# Nanobody design review: a RidA family protein

The target is a RidA family protein from Gemmatimonadetes.

Target sequence: MAEMMHSVEYLGGRPNSPFSEAVRVGNVLYLAGKLGTVPGEGLVEGGIIPETQQTMRNIEDALERYGSSLDEVVKCTVFLADIADFGDMSRTYMEFFPNDRPARSALAVGGLVLNARVEIECIATVGLPGGDDGDGGS

Starting nanobody, numbered sequentially along the chain: EVQLVESGGGLVQPGGSLTLSCAASGSTFGIFAWAWYRQAPGKKRELVAGILDDGDTAYADSVKGRFTISRDNAKNSVYLQMNSLRAEDTAVYYCAVFRAMSSAGLHWGQGTLVTVSS

The two are predicted to dock like this:
């Protein structure tokens, strides 16, 4: 029990990347930020709404690879290239959290790689009772 | 510190092609993304194309289908293949590297001039 709660695991690092995709510390998963890219295809077209949708799908995919789910997300931070996109981002984002909503900060930044409109990073629990399959919800 | 050296610019006729290259030296580990930007006289510097460490790309609408970005991690280099060049592509082209998703890790090259003219 105590050893598992202090374990640190660096996940999904690529040889040329300056960061891991995620770091697990005990039962908490810290995800790096995600953009609205599709593997092998690049950044989705259409601006903030499709980018937010794809960003959230990429977050969900990463959570699933590491044993978690959107239902276990406790915090997200949203970085916007333009604060005017906040309303459309927020409305789209909320579709992915139909039940309990995580804590959230949202802010504008000076720019994002690939001219992305949004980047989102999330923190989730992992390996907690009832958090693993959608039926076990909160 | 990273140093970036662009090459391949020059004078070309409309409809022609050029390949731009950029090589990084010095502190080259941890490059997450490469990009090409351009700046025409009196205009803001704008993204032309970018490529992430996983190969995902993005292009400005004005160059889609005509320009292709690629990277060679073994050579610490990025390339921009420019086909079907137009007068409005005339600009100084800058190589950039990112060590983060935001501009906080951004380093610029010195630029290479591309002139598209008869």
């Amino acid at each position: 029990m105590a050893e598992m709660m202090h374990s640190v695991e660096y996940l999904g690092g690529r040889p040329n990347s300056p960061f891991s995709e995620a770091v697990r510390v005990g039962n908490v998963l810290y995800l790096a930020g995600k953009l609205g890219t599709v593997p092998g295809e690049g950044l989705v077209e259409g601006g903030i709404i499709p980018e937010t949708q794809q960003t959230m799908r990429n977050i969900e995919d990463a959570l699933e690879r590491y044993g978690s789910s959107l239902d276990e997300v406790v915090k997200c931070t949203v970085f916007l290239a333009d604060i005017a996109d906040f309303g459309d981002m927020s409305r789209t984002y909320m579709e992915f959290f139909p039940n309990d909503r995580p804590a959230r900060s949202a802010l504008a930044v000076g720019g994002l790689v690939l001219n992305a409109r949004v980047e989102i990073e999330c923190i989730a629990t992992v390996g907690l009772p009832g958090g693993d399959d959608g039926d076990g919800g909160s | 510190e990273v140093q970036l050296v662009e090459s391949g610019g020059g004078l070309v006729q409309p409809g022609g092609s050029l390949t731009l290259s950029c090589a990084a030296s010095g502190s080259t580990f941890g490059i997450f993304a490469w990009a090409w930007y351009r700046q025409a006289p009196g205009k803001k510097r704008e993204l032309v194309a970018g490529i992430l460490d996983d190969g995902d790309t993005a292009y400005a609408d004005s160059v889609k289908g005509r320009f292709t970005i690629s990277r060679d991690n073994a050579k610490n280099s990025v390339y921009l293949q420019m086909n079907s060049l137009r007068a409005e592509d005339t600009a100084v082209y800058y190589c950039a590297v990112f060590r983060a998703m935001s501009s906080a890790g951004l380093h610029w090259g010195q630029g290479t001039l591309v002139t598209v003219s008869s």

All effects on binding described here, and the structures behind them, are computed rather than measured.

## CDR2 and its neighbouring loops

Trial 1 makes D53L and S102T, and scores far below the parent sequence, the best design so far. Binder Asp53 hydrogen-bonds to target Ser17, which a leucine side chain cannot do, while binder Ser102 only grazes target Gly111. The lost polar contact is a plausible cause, but the model cannot place the variant reliably.

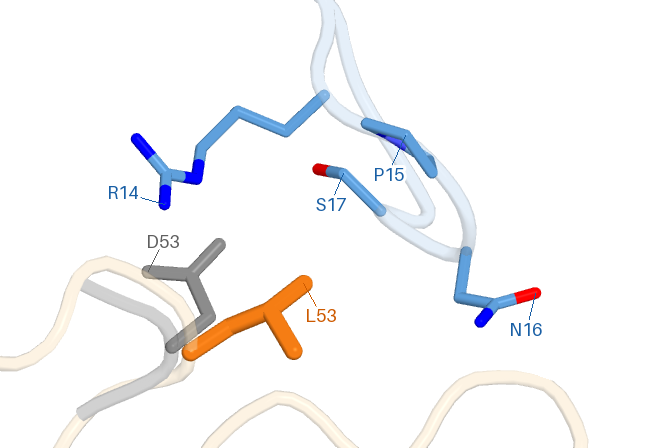
D53L near target Arg14, Pro15, Asn16 and Ser17, with the old side chain gray, the new one orange and the target's residues blue. These views use one predicted model apiece and draw its polar contacts as dashes; only those that persist from model to model count as bonds in the text.

Trial 2 pairs A33L with T57E, and predicted affinity falls sharply. Binder Ala33 lies just within reach of target Val113, and binder Thr57 forms a backbone hydrogen bond with target Leu43. No dependable complex emerges. Leucine may crowd the alanine's site, or glutamate may be unwelcome near target Glu41.

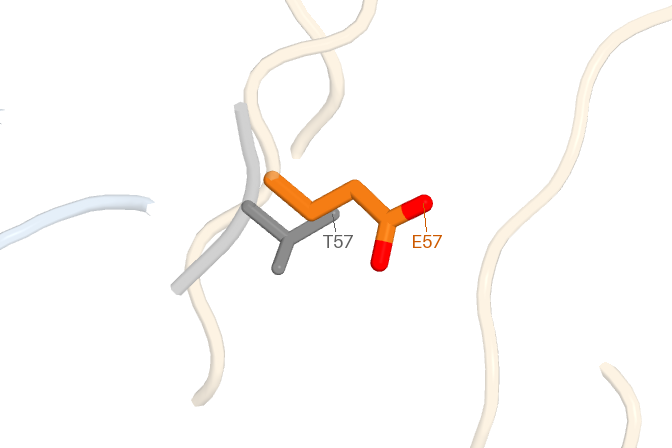
T57E, with no target residue close enough to be drawn.

In trial 3, D54Q and T57H leave predicted binding about level, and the parent sequence stays. Binder Gln54 rests against target Arg14 as the aspartate does and adds a hydrogen bond, with no net benefit evident. Binder His57 keeps the bond to target Leu43, which uses only main-chain atoms.

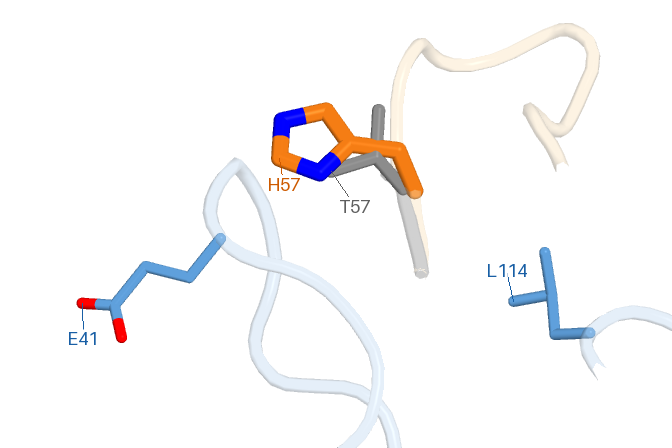
T57H beside target Glu41 and Leu114.

With A33M and T57L, trial 4 is far less likely to bind, by the model. There is no trustworthy pose to show what becomes of the contacts with target Val113 and Leu43. Since binder position 57 can accept histidine, the enlargement of Ala33 shared with trial 2 is the likelier problem, though it is not tested alone.

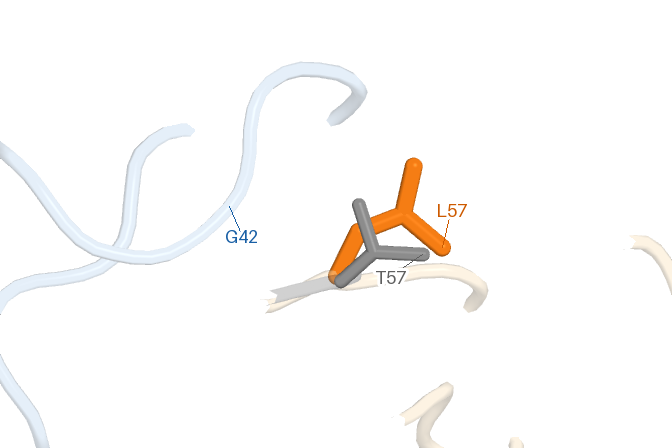
T57L beside target Gly42.

## CDR3 and the target's Thr37 loop

Trial 5 introduces D56H and M101Q, which are predicted to diminish binding greatly. In the parent sequence, Asp56 hydrogen-bonds to target Thr37 and the Gly40 backbone. Binder Met101 lies against target Leu35 and Glu119 while its backbone bonds to Val113. Glutamine is similar in length but polar, so it may suit the leucine poorly; the variant's placement is too uncertain to check.

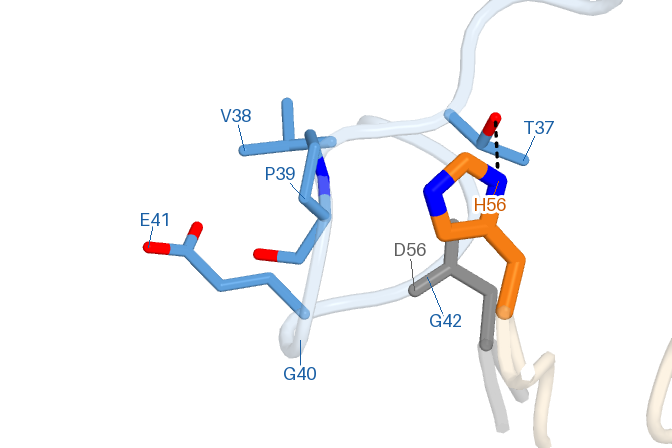
D56H beside the target segment from Thr37 to Gly42.

Trial 6 introduces D56S and S103N, which are predicted to boost binding greatly, and both enter the parent sequence. Binder Ser56 still touches target Thr37 but gives up the aspartate's hydrogen bonds and its contact with Gly42. Binder Asn103 settles against target Gly111 and forms a backbone hydrogen bond where serine hardly reaches. The gain may come from that pairing, from removing a charge that is costly to shield from water, or from both.

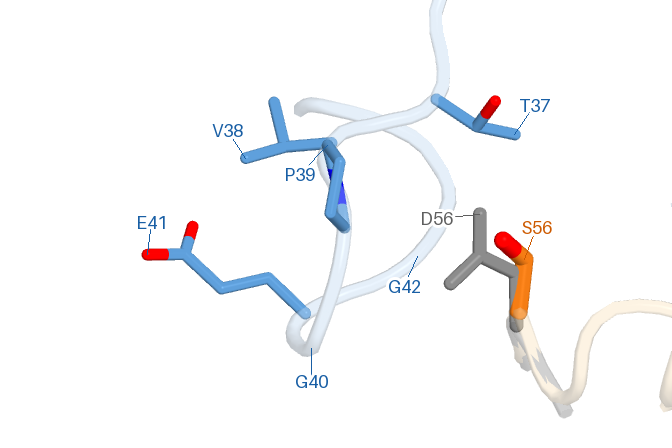
D56S beside the target segment from Thr37 to Gly42.

F98I and M101Y follow in trial 7, which scores far below the new parent sequence. Binder Phe98 normally covers target Val113, and binder Met101 meets target Phe19, Gly33, Leu35 and Glu119 as well as bonding to the Val113 backbone. Neither replacement holds a lasting contact, and binder Asn103 loses its packing against target Gly111. A rigid tyrosine may not fit where methionine can bend, and isoleucine may lack phenylalanine's reach.

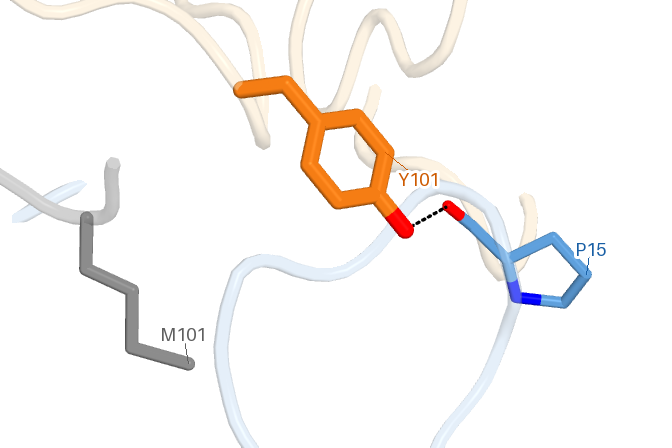
M101Y near target Pro15, with the old binder laid onto the new pose.

## The target's Glu41 to Leu43 strand and hydrophobic patches

Trial 8 combines W34M with T57F; predicted affinity rises, and both edits are carried forward. Binder Phe57 keeps the backbone bond to target Leu43, adds another to Glu41, and lies over Glu41 and Gly42. Glycine leaves the main chain exposed, offering a good surface for a flat ring. Binder position 34 has no stable target contact before or after, but neighbouring Ala33 now sits against target Val113, so W34M may contribute indirectly.

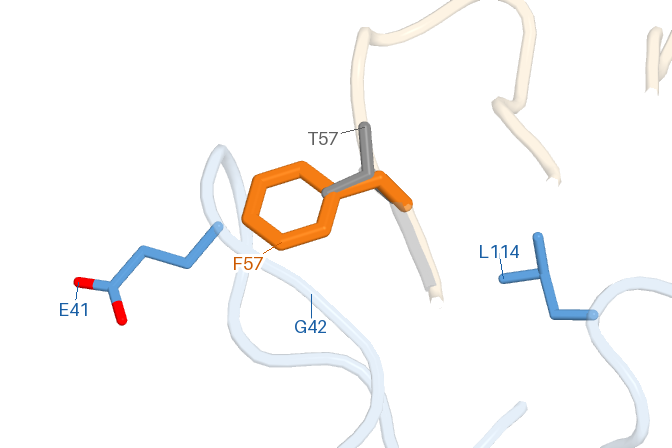
T57F with target Glu41, Gly42 and Leu114.

Trial 9, F32T with F57M, makes binding much less likely, by the model. It removes two binder rings: Phe32, which rests on target Pro18 and Phe19, and Phe57, which covers target Glu41 and Gly42. No convincing bound arrangement remains. Lost aromatic packing is a reasonable explanation, although the two edits' shares cannot be separated.

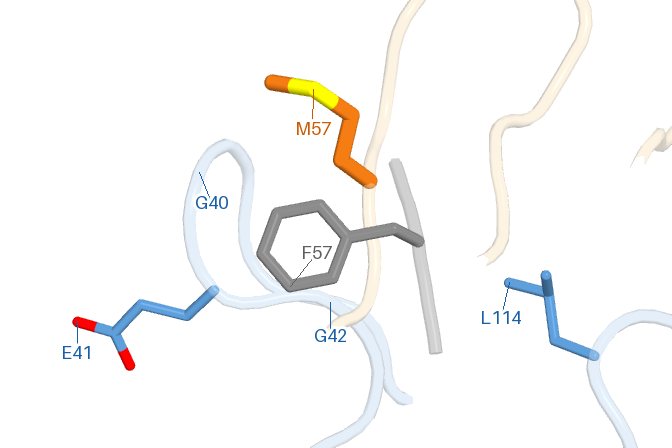
F57M with target Gly40, Glu41, Gly42 and Leu114.

After L52W and A100F in trial 10, predicted affinity falls steeply. Binder Leu52 already fits against target Val113 and Leu114, and binder Ala100 brushes the same valine. The model finds no reliable fit for the variant. This patch is hydrophobic, but it may have too little room for added rings.

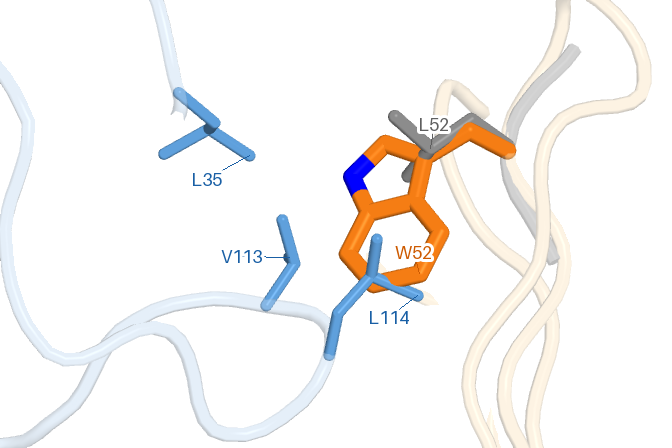
L52W near target Leu35, Val113 and Leu114, with the variant laid onto the earlier design's pose.

Trial 11 applies S56E and F57T and scores below the parent sequence. Binder Glu56 reaches further than serine, touching target Thr37, Pro39 and Gly42 and hydrogen-bonding to the Gly40 and Gly42 backbones. Binder Thr57 retains the bond to target Leu43 but loses the Glu41 bond and the ring's packing. The added contacts may fail to repay that loss, or an acid at position 56 may itself be a burden, as trial 6 could suggest.

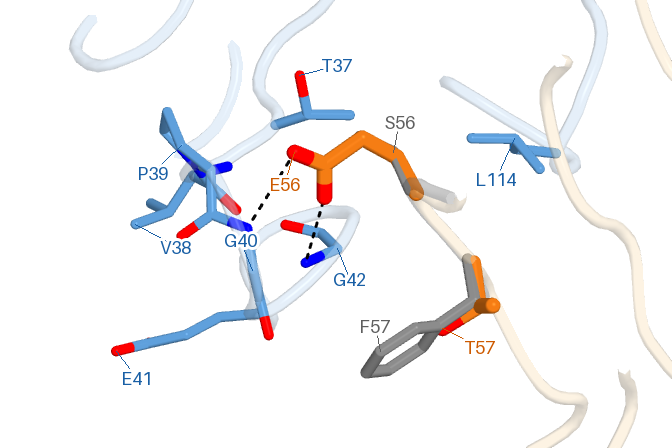
S56E and F57T with target Thr37 through Gly42 and Leu114.

## CDR1 and CDR2 around target Pro18 and Leu114

In trial 12, G30A and I51E are predicted to diminish binding severely. The original contacts are faint, binder Gly30 with target Asn16 and Pro18 and binder Ile51 with target Leu114, and do not explain why the variant lacks a credible pose. Glutamate might disturb the nanobody's own hydrophobic packing, or CDR1 might need glycine's backbone freedom.

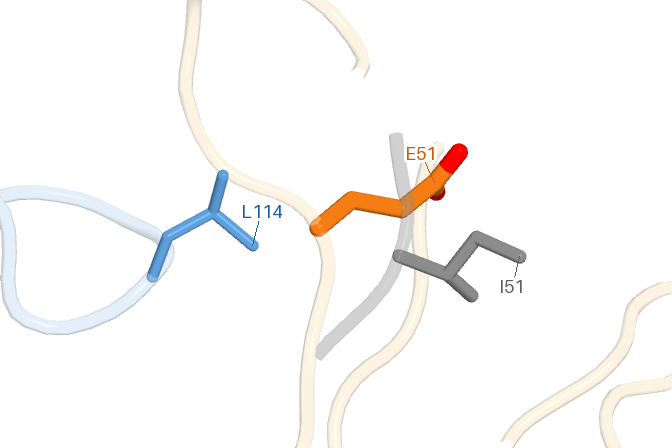
I51E near target Leu114, with the variant laid onto the earlier design's pose.

Trial 13 brings F32W and D53T, and the variant scores far below the parent sequence. Binder Trp32 keeps target Pro18 and Phe19 and also reaches Val113. Binder Asp53, however, by now forms a salt bridge with target Arg14, whereas threonine only skims Arg14 and Ser17. Elsewhere, binder Ala33 loses target Val113, binder Met101 loses target Leu35, and binder Asn103 loses its backbone bond to target Gly111. The missing charge and a shift caused by the larger ring could both contribute.

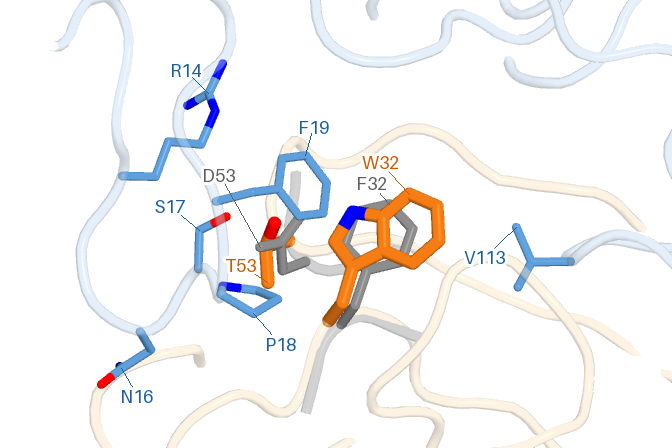
F32W and D53T with target Arg14, Asn16, Ser17, Pro18, Phe19 and Val113.

Carrying G50F and S56H, trial 14 is far less likely to bind, by the model. Binder Gly50 makes only slight contact with target Leu114, and binder Ser56 sits against target Thr37. Both edits add bulk where small residues face the target, so crowding is plausible, though the variant cannot be positioned with any certainty.

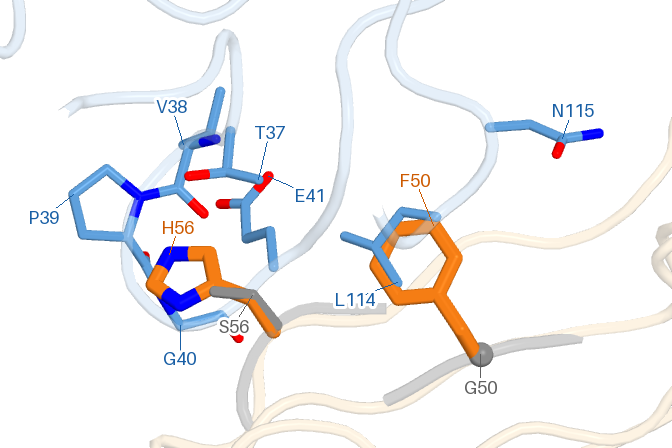
S56H and G50F near target Thr37 through Glu41, Leu114 and Asn115, with the variant laid onto the earlier design's pose.

## CDR3 along target Gly111 to Val113

Trial 15 makes A100G and N103T; it scores above the parent sequence and replaces it. Binder Thr103 preserves the backbone bond and packing with target Gly111 and extends onto Leu112 and Val113, which plausibly suit its methyl group. Binder Gly100 grazes target Val113 just as alanine does, while binder Met101 loses contact with target Phe19. The contacts point toward threonine, but extra flexibility from glycine may also matter.

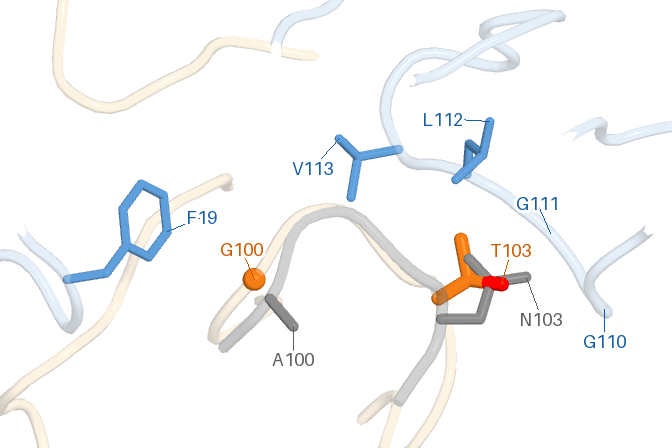
N103T and A100G with target Phe19 and Gly110 through Val113.

## The whole interface

The best design overall comes from trial 15 and scores far above the start, with a confidently predicted interface. Relative to the start, it carries W34M, D56S, T57F, A100G and S103T.

Final sequence: EVQLVESGGGLVQPGGSLTLSCAASGSTFGIFAMAWYRQAPGKKRELVAGILDDGSFAYADSVKGRFTISRDNAKNSVYLQMNSLRAEDTAVYYCAVFRGMSTAGLHWGQGTLVTVSS

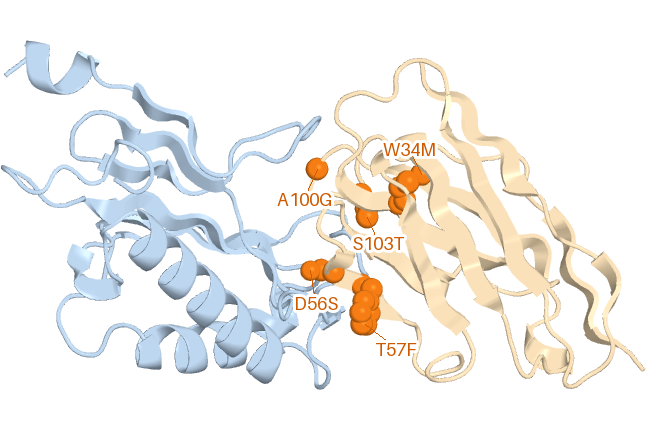
The whole final complex, with the target pale blue, the binder pale orange and side chains that differ from the start as orange spheres.

The predictions favor a binder that surrounds the target's Gly111 to Leu114 loop with closely fitted, mostly nonpolar side chains. Binder Ala33, Phe98 and Thr103 meet target Val113, while binder Leu47, Leu52 and Ala58 meet target Leu114. Binder Met101 and Thr103 pair with that loop's backbone, and the flexible methionine reaches target Gly33, Leu35 and Glu119.

Around this centre, they favor phenylalanine at binder position 32 against target Pro18 and Phe19, and at binder position 57 over target Glu41 and Gly42, with a backbone bond to Leu43. A small, neutral serine is the preferred residue among those tried at binder position 56. Charges have opposite partners: binder Asp53 with target Arg14, and binder Lys64 with target Glu45.

Because the edits come in pairs, warnings about single positions remain inferences. The predictions disfavor variants with added bulk at binder positions 33, 50, 52 or 100, an acid at 51, or an acid or histidine at 56. They likewise favor leaving binder Gly30, Phe32, Asp53, Phe98 and Met101 in place.